The target was a Fur family transcriptional regulator from Clostridia.

Target sequence: MKDLGKLEAVLKDKGYKLTGQRRLIIEVFNESHGHYTAQEVFDLVREKSKSINFSTIYRNLELLSDLEIIDKLQLESGISHYELCGLEHHHHVICKKCGDMQEIDVCPFAGLEEEQLKAIGFKATGHKFEIYGYCSKCSLSKE

Starting antibody Fv, with each chain numbered sequentially: VH: EVQLVESGGGLIQPGGSLRLSCAASGLLDNDIDLHWVRQAPGKGLEWVSVLGLGDKTNYADSVKGRFTISRNNSKNTLYLQMNSLRAEDTAIYYCARSEDGYLDSWGQGTLVTVSS VL: DIQMTQSPSSVSASVGDRVTITCRASQGIYTDLAWYQQKPGKAPQLLIYAASNLHSGVPPRFSGSGSGTDFTLTITSLQPEDFASYYCQQYVQYLRYTFGGGTKVEIK

Computed backbone of the complex, before any changes:
């Protein structure tokens, strides 16, 4: 979760303002640690501001992704998901049938010894770990 | 509010190059998108190019690879570099601005004629 | 590649008439549609944004409606200054915009 004051400073450093629209978009991500499509962000922000258009949502999600304030995830479905960029990394289970994505709190990297990486002079900056399968709804239909 | 004035139009032979300018009378901040829209004689409007947030650009397929949009923020000026001009590029070229995709301010246009 | 189809291409009308112009998108655009007015020899001017919101200074005889793929611009009592060409434009796709072919409103 980012402090709005720090967010405004990052935007100002890059020549942008913390507009009311940007504040509403970021608050979607601050209220939960979920992944959202542009459509889902639009639906949530529109509850608070009826005048907002889909193009405004998408335009700002792309900017915030370029500024590394949020992360853009490209899934196998081709639909982009967005999440707040931060030190807390999340791992996901992904339904191969419907594309539903859920967070899990398991990180296999948590068991790796930092001393082993340091011994070879490697500084890790991240990893990827995702589990693919079928959600409860789609596993019933496989039968 | 912001007034936009295009310049640099004129008569040019096919294959030639021309640079259009669009001067703004007010301060252009980084939160606006800047556009070029053209209109051939007797025809409708055709979107040509946009310079958006984060200096992202895009072009109509008819001009991609030949036209380049850019700006100089210190001069409050938008440019369109047009190379390899063709007869079908003959049009009045308008600059325009938007925040949310719709063009709320337009210049008066500058005429580009491409002919032998 | 969203195509915007306007109809009619022209309409002859008298002062006081009600004029309706339609615009159809080849795919859904929510309400991300604008209407522009262009008088002869002049640059276009924004009339309506977000399908139905009047731009500042636009007379209330203009109205817009629609969502998804089908949109309408209505002039409820045509005035002499309304004889012009009208264009719709989609802006649902960031950095990828298209205009309709235009509708010329002419004096009868």
């Amino acid at each position: 979760m980012k402090d709005l004051g720090k967010l405004e400073a990052v935007l100002k450093d890059k020549g942008y303002k913390l507009t009311g629209q940007r504040r509403l978009i970021i608050e979607v991500f601050n209220e939960s640690h979920g992944h959202y499509t542009a459509q889902e962000v639009f639906d949530l922000v529109r509850e608070k501001s009826k005048s907002i258009n889909f193009s405004t949502i998408y335009r700002n999600l792309e900017l915030l992704s370029d500024l590394e304030i949020i992360d853009k995830l490209q899934l196998e479905s081709g639909i982009s998901h967005y999440e707040l960029c931060g030190l807390e990394h999340h791992h996901h289970v992904i339904c191969k049938k419907c594309g539903d994505m859920q967070e899990i709190d398991v990180c296999p990297f948590a068991g790796l010894e930092e001393e082993q990486l340091k011994a070879i002079g490697f500084k890790a900056t991240g990893h990827k770990f995702e589990i693919y399968g079928y959600c409860s709804k789609c596993s019933l239909s496989k039968e | 509010e912001v007034q936009l004035v295009e310049s640099g139009g004129g008569l040019i032979q096919p294959g030639g190059s021309l640079r259009l300018s669009c001067a703004a009378s007010g301060l252009l901040d980084n939160d606006i998108d800047l556009h070029w829209v053209r209109q051939a004689p007797g025809k409708g409007l055709e979107w040509v190019s946009v310079l958006g947030l984060g200096d992202k650009t895009n072009y109509a397929d008819s001009v991609k690879g030949r036209f380049t949009i850019s700006r100089n923020n210190s001069k409050n000026t938008l440019y369109l570099q047009m190379n390899s001009l063709r007869a079908e590029d003959t049009a009045i070229y308008y600059c325009a601005r938007s925040e949310d995709g719709y063009l709320d301010s337009w210049g008066q246009g500058t005429l580009v004629t491409v002919s032998s | 590649d969203i195509q915007m189809t306007q109809s009619p291409s022209s309409v002859s009308a008298s002062v006081g008439d009600r004029v309706t112009i339609t615009c159809r998108a080849s795919q859904g655009i929510y309400t991300d549609l604008a209407w522009y007015q262009q008088k002869p020899g002049k640059a276009p001017q924004l009339l309506i944004y977000a399908a139905s919101n009047l731009h500042s200074g636009v007379p209330p005889r203009f109205s817009g409606s629609g969502s998804g793929t089908d949109f309408t611009l209505t002039i409820t009592s045509l005035q002499p200054e309304d004889f012009a060409s009208y264009y719709c434009q989609q802006y649902v796709q960031y950095l990828r915009y298209t205009f309709g072919g235009g509708t010329k409103v002419e004096i009868k």

All structures and binding effects described here were predicted by computation, not measured.

The first trial, heavy D31E, was expected to help binding. In CDR-H1, Asp31 had formed a salt bridge with target Arg22, a hydrogen bond to the backbone of Lys17 and another from its own backbone to Arg59. Glu31 kept all of these and also packed against target Tyr16. The extra methylene probably added contact surface while leaving the carboxylate within reach of its partners. The variant became the parent sequence, the design against which further mutations were compared.

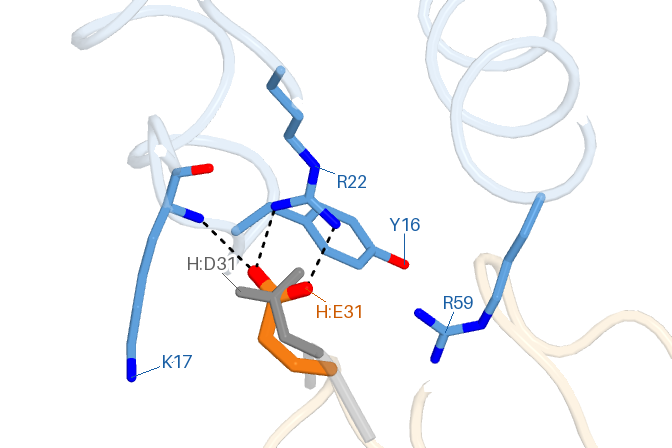
Heavy D31E with target Tyr16, Lys17, Arg22 and Arg59, showing the old side chain in gray, the new one in orange and the target's residues in blue. Only one of the repeated predictions is pictured each time, with dashes for its possible hydrogen bonds; the discussion ignores those that don't recur across predictions.

Heavy S98L + light Y30I was inferior by the score and was not kept. Light Tyr30, in CDR-L1, had hydrogen-bonded to target Gln39 and lain against Gln39, Phe42 and Phe54, whereas Ile30 retained only the Phe54 contact. In CDR-H3, Ser98 had grazed target Arg59, and Leu98 found no stable partner. The backbone hydrogen bond of heavy Asp100 also moved from target Ser55 to Asn53. Losing the polar link to Gln39 was a plausible cost, but the mutations were not tested separately.

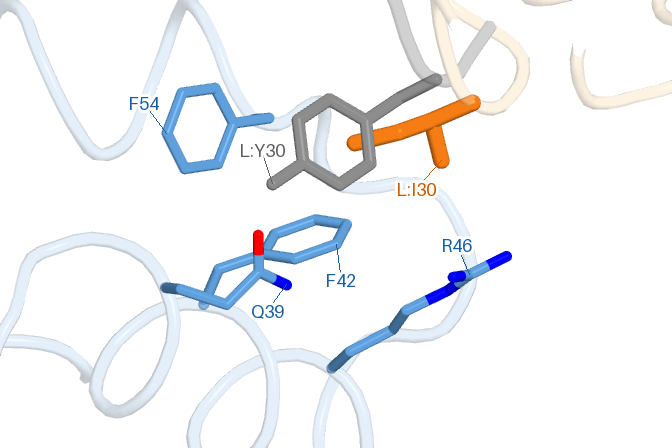
Light Y30I with target Gln39, Phe42, Arg46 and Phe54.

Shortening a CDR-H3 side chain with heavy E99D left the score essentially unchanged. Both Glu99 and Asp99 hydrogen-bonded to target Arg59 through the main chain, which suggested that the length of the acid mattered little. The parent sequence was retained.

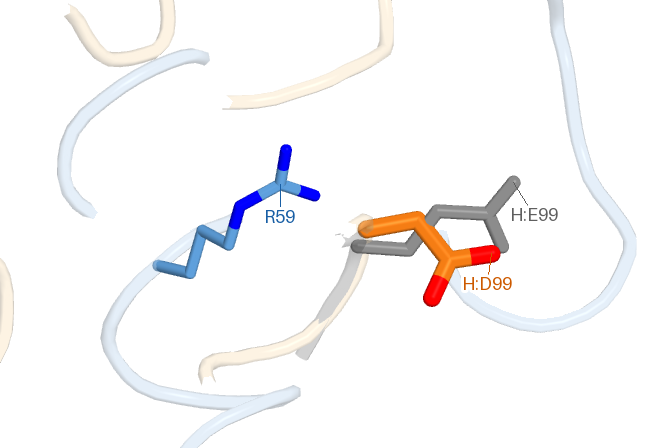
Heavy E99D with target Arg59.

Light D32Y + Y94I was expected to hurt binding severely. In the parent sequence, Asp32 of CDR-L1 hydrogen-bonded to the backbone of target Ser55, and Tyr94 of CDR-L3 rested against target Tyr58 and Arg59. The variant could not be placed reliably on the target, so its contacts were unknown. A large ring may have crowded the polar site at position 32, or isoleucine may have been a poor substitute for the flat aromatic surface at position 94. Both mutations were dropped.

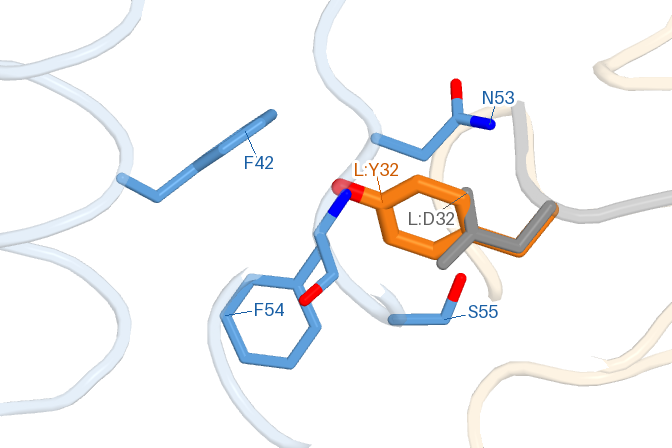
Light D32Y, laid onto the parent's pose, with target Phe42, Asn53, Phe54 and Ser55.

With heavy K56Q, predicted binding was about the same as before. Lys56, in CDR-H2, had formed salt bridges with target Glu62 and Asp66, while the neutral Gln56 only brushed Glu62, Leu63 and Asp66. Elsewhere, light Asp32 gained packing against target Ser55, and light Gln93 against Tyr58. Either these gains offset the loss or the salt bridges contributed little, as is common for solvent-exposed ion pairs. Lys56 stayed in the parent sequence.

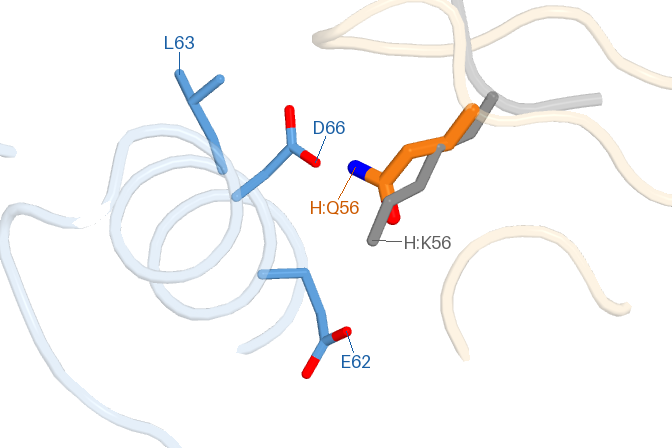
Heavy K56Q with target Glu62, Leu63 and Asp66.

The next trial, heavy E99W, proved inferior by the score and was discarded. Trp99 preserved the main-chain hydrogen bond to target Arg59 and made no new contact, so the contacts did not explain the decline. Since aspartate had been tolerated here, the cause may have been the bulk of the indole or the loss of negative charge near the arginine.

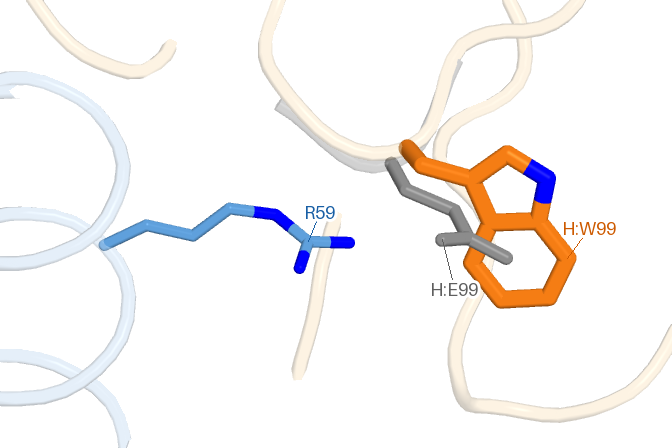
Heavy E99W with target Arg59.

A large loss of binding was predicted for heavy E31I, which was also rejected. The model gave no dependable arrangement of the complex. Isoleucine could in principle still pack against target Tyr16, but its side chain could neither pair with Arg22 nor accept a hydrogen bond from the Lys17 backbone as Glu31 had. This single mutation pointed to the carboxylate at position 31 as an anchor of the interface.

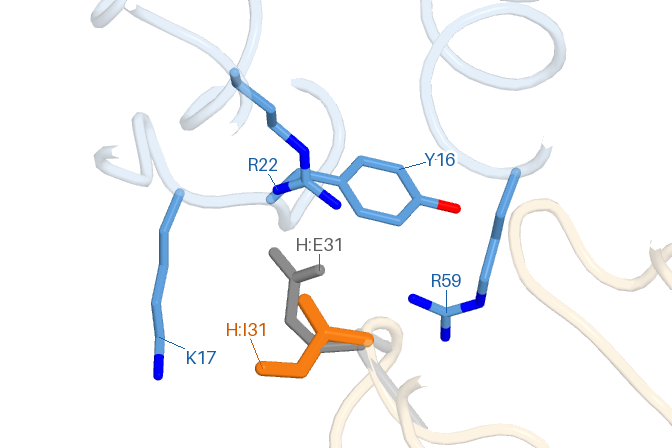
Heavy E31I, laid onto the parent's pose, with target Tyr16, Lys17, Arg22 and Arg59.

Heavy D33E was expected neither to help nor to hurt. Glu33 maintained the salt bridge that Asp33 had made from CDR-H1 to target Arg59, although the backbone of heavy Glu31 lost its hydrogen bond to that arginine. Unlike at position 31, the longer acid brought no extra packing, and it was not adopted.

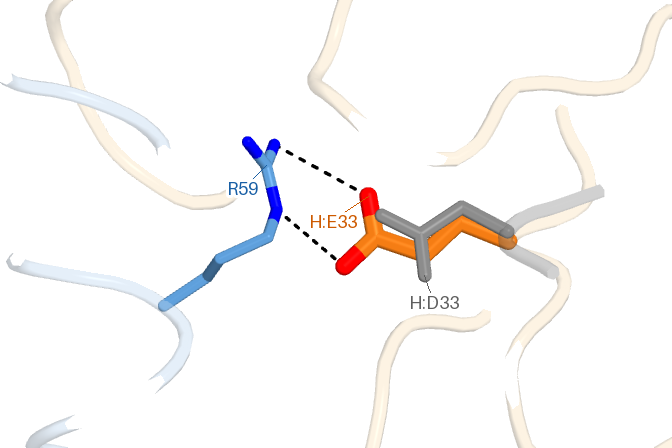
Heavy D33E with target Arg59.

By the score, heavy E31F + D100L was far inferior to the parent sequence. No trustworthy pose emerged, and the pair was set aside. Phe31 removed the carboxylate that had engaged target Lys17 and Arg22. In CDR-H3, Asp100 had hydrogen-bonded to target Thr56 and, through its own backbone, to Ser55, and a leucine side chain could not supply the Thr56 bond. Given the result for E31I, the change at position 31 may have been sufficient, which left the effect of Leu100 unresolved.

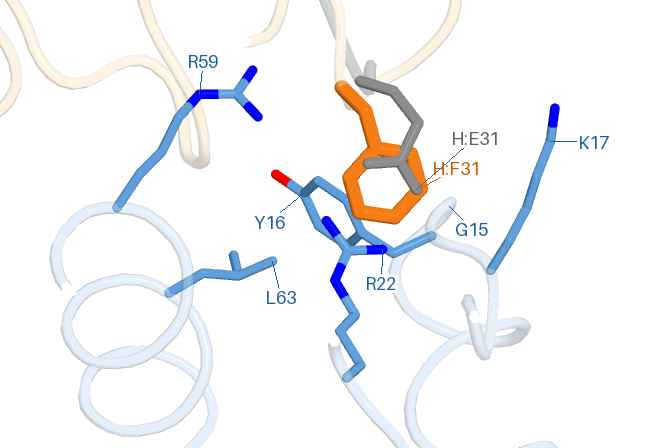
Heavy E31F, laid onto the parent's pose, with target Gly15, Tyr16, Lys17, Arg22, Arg59 and Leu63.

Heavy D29E + K56Y was expected to hurt greatly and was not carried forward. In the parent sequence, Asp29 of CDR-H1 formed a salt bridge with target Lys17, and Lys56 paired with target Glu62 and Asp66. The position of the variant on the target was too uncertain for contacts to be assigned. Because Gln56 had been tolerated, loss of the positive charge alone was an unlikely explanation. The tyrosine ring may have fitted poorly beside the acidic helix, or the longer Glu29 may have disturbed its loop.

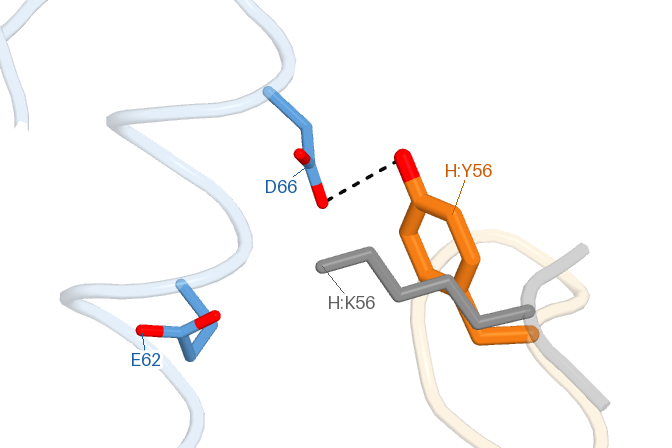
Heavy K56Y with target Glu62 and Asp66.

Two CDR-L3 mutations, light Y91T + Y94F, gave a variant that was inferior by the score. Tyr91 had packed against target Ser55, whereas Thr91 made a backbone hydrogen bond to it. Phe94 kept the contacts of Tyr94 with target Tyr58 and Arg59 and also reached Glu62. Heavy Leu53 gained packing on target Tyr16 and heavy Tyr102 a hydrogen bond to Asn53, but the backbone bonds from heavy Glu31 to Arg59 and from heavy Asp100 to Ser55 disappeared. Removing the ring at position 91 may have loosened the neighboring loops, although these mixed changes identified no clear cause. Both tyrosines were retained.

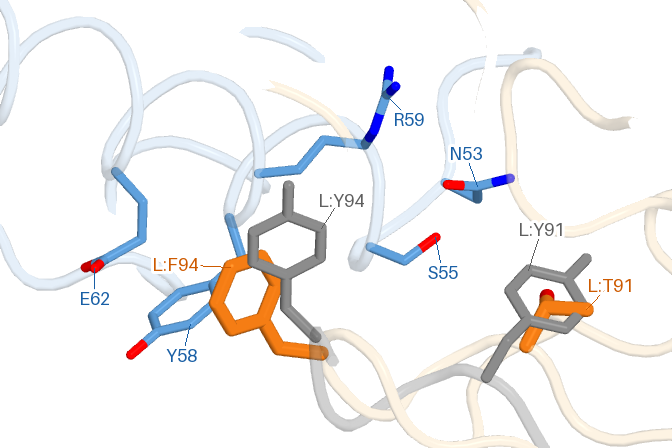
Light Y91T + Y94F with target Asn53, Ser55, Tyr58, Arg59 and Glu62.

Heavy D33S made no appreciable difference to the score. Ser33 lost the salt bridge to target Arg59 and had no lasting contact, but heavy Asp100 formed a salt bridge with that arginine instead. Light Asp32 and Tyr91 gained hydrogen bonds to target Ser55 and Asn53, respectively. Meanwhile, heavy Lys56 lost its pairing with Glu62, and heavy Glu31 and Asp100 lost their backbone bonds to Arg59 and Ser55. The acid at position 33 thus appeared dispensable, perhaps because another could stand in for it. The parent sequence was unchanged.

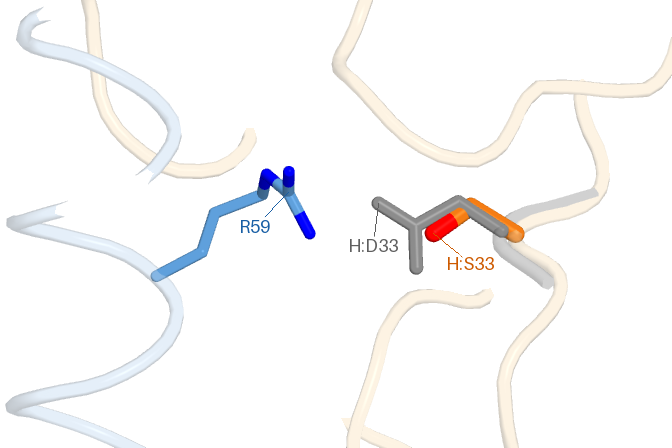
Heavy D33S with target Arg59.

Heavy G54T + light A50N was expected to help binding substantially. In CDR-H2, Gly54 had offered only a main-chain hydrogen bond to target Tyr16. Thr54 kept it, packed against Tyr16 and Asp66, and hydrogen-bonded to Asp66. In CDR-L2, Ala50 had scarcely reached target Asn53, whereas Asn50 both packed against it and hydrogen-bonded to it. Light Thr31 and Asp32 also gained hydrogen bonds to Asn53, and heavy Lys56 gained packing on Asp66. Compact polar side chains seemed to fill unused space at two separate patches, though the share due to each was unknown. Both mutations joined heavy D31E in the new parent sequence.

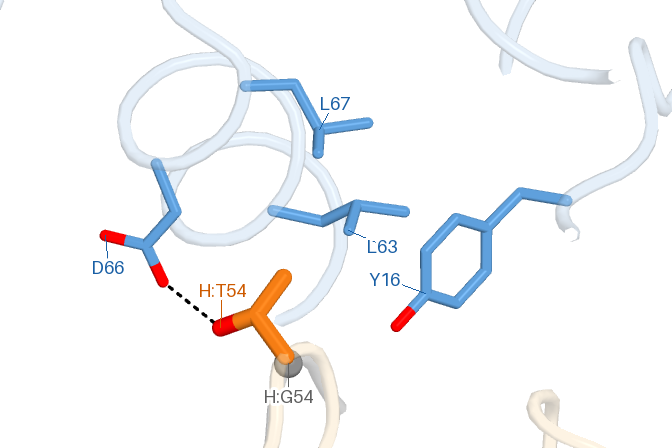
Heavy G54T with target Tyr16, Leu63, Asp66 and Leu67.

Against this parent sequence, heavy D100N scored about level and was not adopted. Asn100 preserved the hydrogen bond to target Thr56 but lacked the backbone bond that Asp100 had made to Ser55. An amide of similar size evidently served Thr56 about as well, suggesting that the charge was not essential.

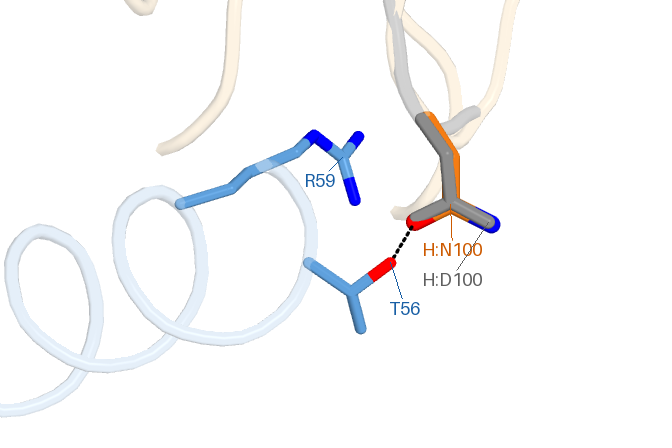
Heavy D100N with target Thr56 and Arg59.

No real change in binding was predicted for heavy N30A. In the parent sequence, Asn30 of CDR-H1 simply packed against target Tyr16, and Ala30 did the same. The amide therefore seemed to add little, and with no gain from removing it, Asn30 remained.

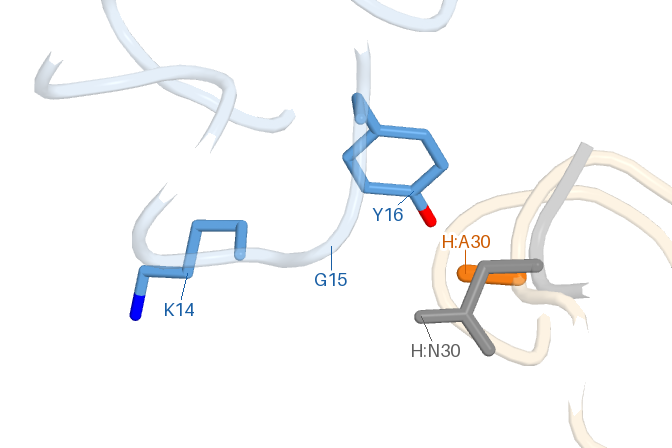
Heavy N30A with target Lys14, Gly15 and Tyr16.

Heavy K56R was neither superior nor inferior by the score. Arg56 reproduced the salt bridges of Lys56 with target Glu62 and Asp66 but not its packing on Asp66. Together with the earlier glutamine variant, this suggested that the site accepted various flexible polar side chains. Lysine was kept.

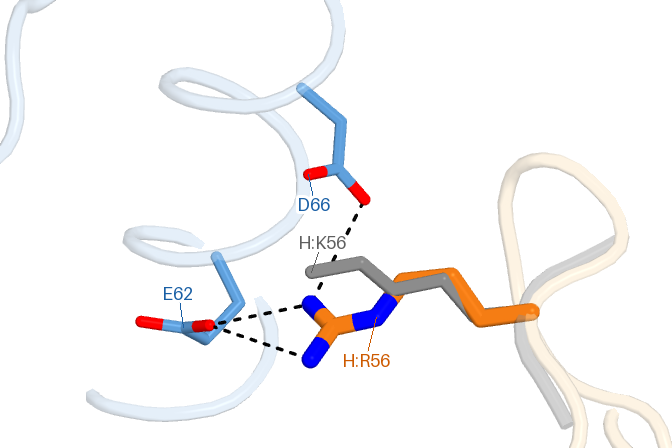
Heavy K56R with target Glu62 and Asp66.

Light Y30Q likewise left predicted binding about the same, and the parent sequence stood. Gln30 gave up the packing of Tyr30 against target Gln39 and Phe42 but kept the Phe54 contact and the hydrogen bond to Gln39. Ile30 had lacked that bond, so hydrogen bonding may have mattered more here than the ring, although the isoleucine had been tested only alongside heavy S98L.

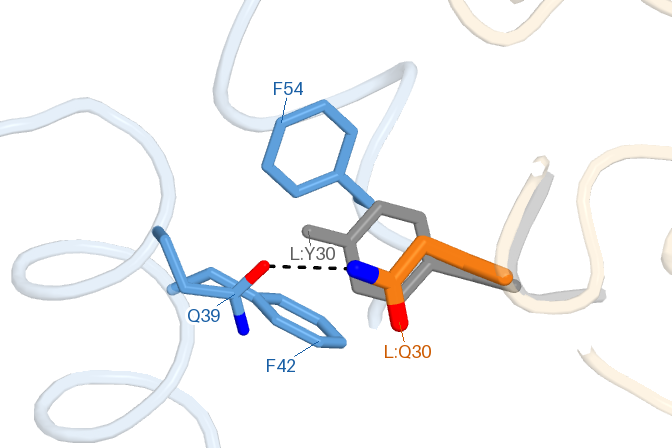
Light Y30Q with target Gln39, Phe42 and Phe54.

The best design overall carried heavy D31E + G54T and light A50N. It was far superior to the starting antibody by the score, and its interface was modelled with confidence.

Final sequence: VH: EVQLVESGGGLIQPGGSLRLSCAASGLLDNEIDLHWVRQAPGKGLEWVSVLGLTDKTNYADSVKGRFTISRNNSKNTLYLQMNSLRAEDTAIYYCARSEDGYLDSWGQGTLVTVSS VL: DIQMTQSPSSVSASVGDRVTITCRASQGIYTDLAWYQQKPGKAPQLLIYNASNLHSGVPPRFSGSGSGTDFTLTITSLQPEDFASYYCQQYVQYLRYTFGGGTKVEIK

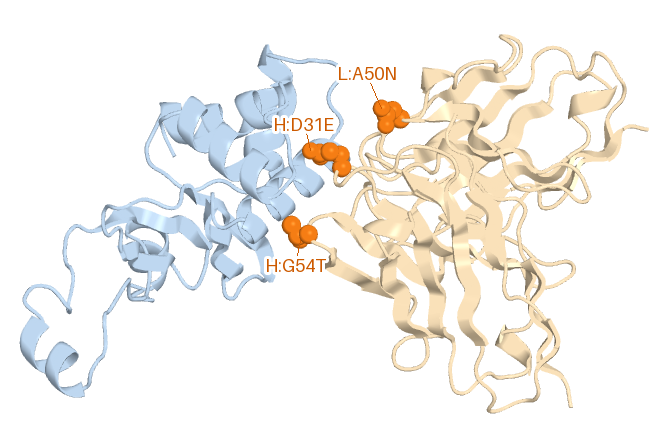
The whole final complex, with the target in pale blue, the antibody in pale orange and the side chains that differ from the start as orange spheres.

Overall, the predictions favored an acid at heavy position 31 to engage target Arg22 and the Lys17 backbone, preferably glutamate, which also packed against Tyr16. They favored compact polar side chains at heavy 54 and light 50, tested only together, with threonine spanning target Tyr16 and Asp66 and asparagine joining light Thr31 and Asp32 around target Asn53. The interface also rested on heavy Leu53 against target Tyr16, Arg59 and Leu63, and on light Tyr91, Val92 and Tyr94 against Ser55, Phe54 and Tyr58, respectively. Hydrogen-bonding side chains appeared to suit light 30, facing target Gln39, and heavy 100, facing Thr56. Heavy 30, 33 and 56 tolerated the single substitutions tried, and heavy 99 accepted either acid.

The predictions argued most clearly against a hydrophobic residue at heavy 31, and also against tryptophan at heavy 99. Tyrosine at light 32 or heavy 56, glutamate at heavy 29, leucine at heavy 98 or 100, isoleucine at light 30 and replacement of light Tyr91 or Tyr94 appeared only in unfavorable pairs, so these warranted caution without being individually implicated.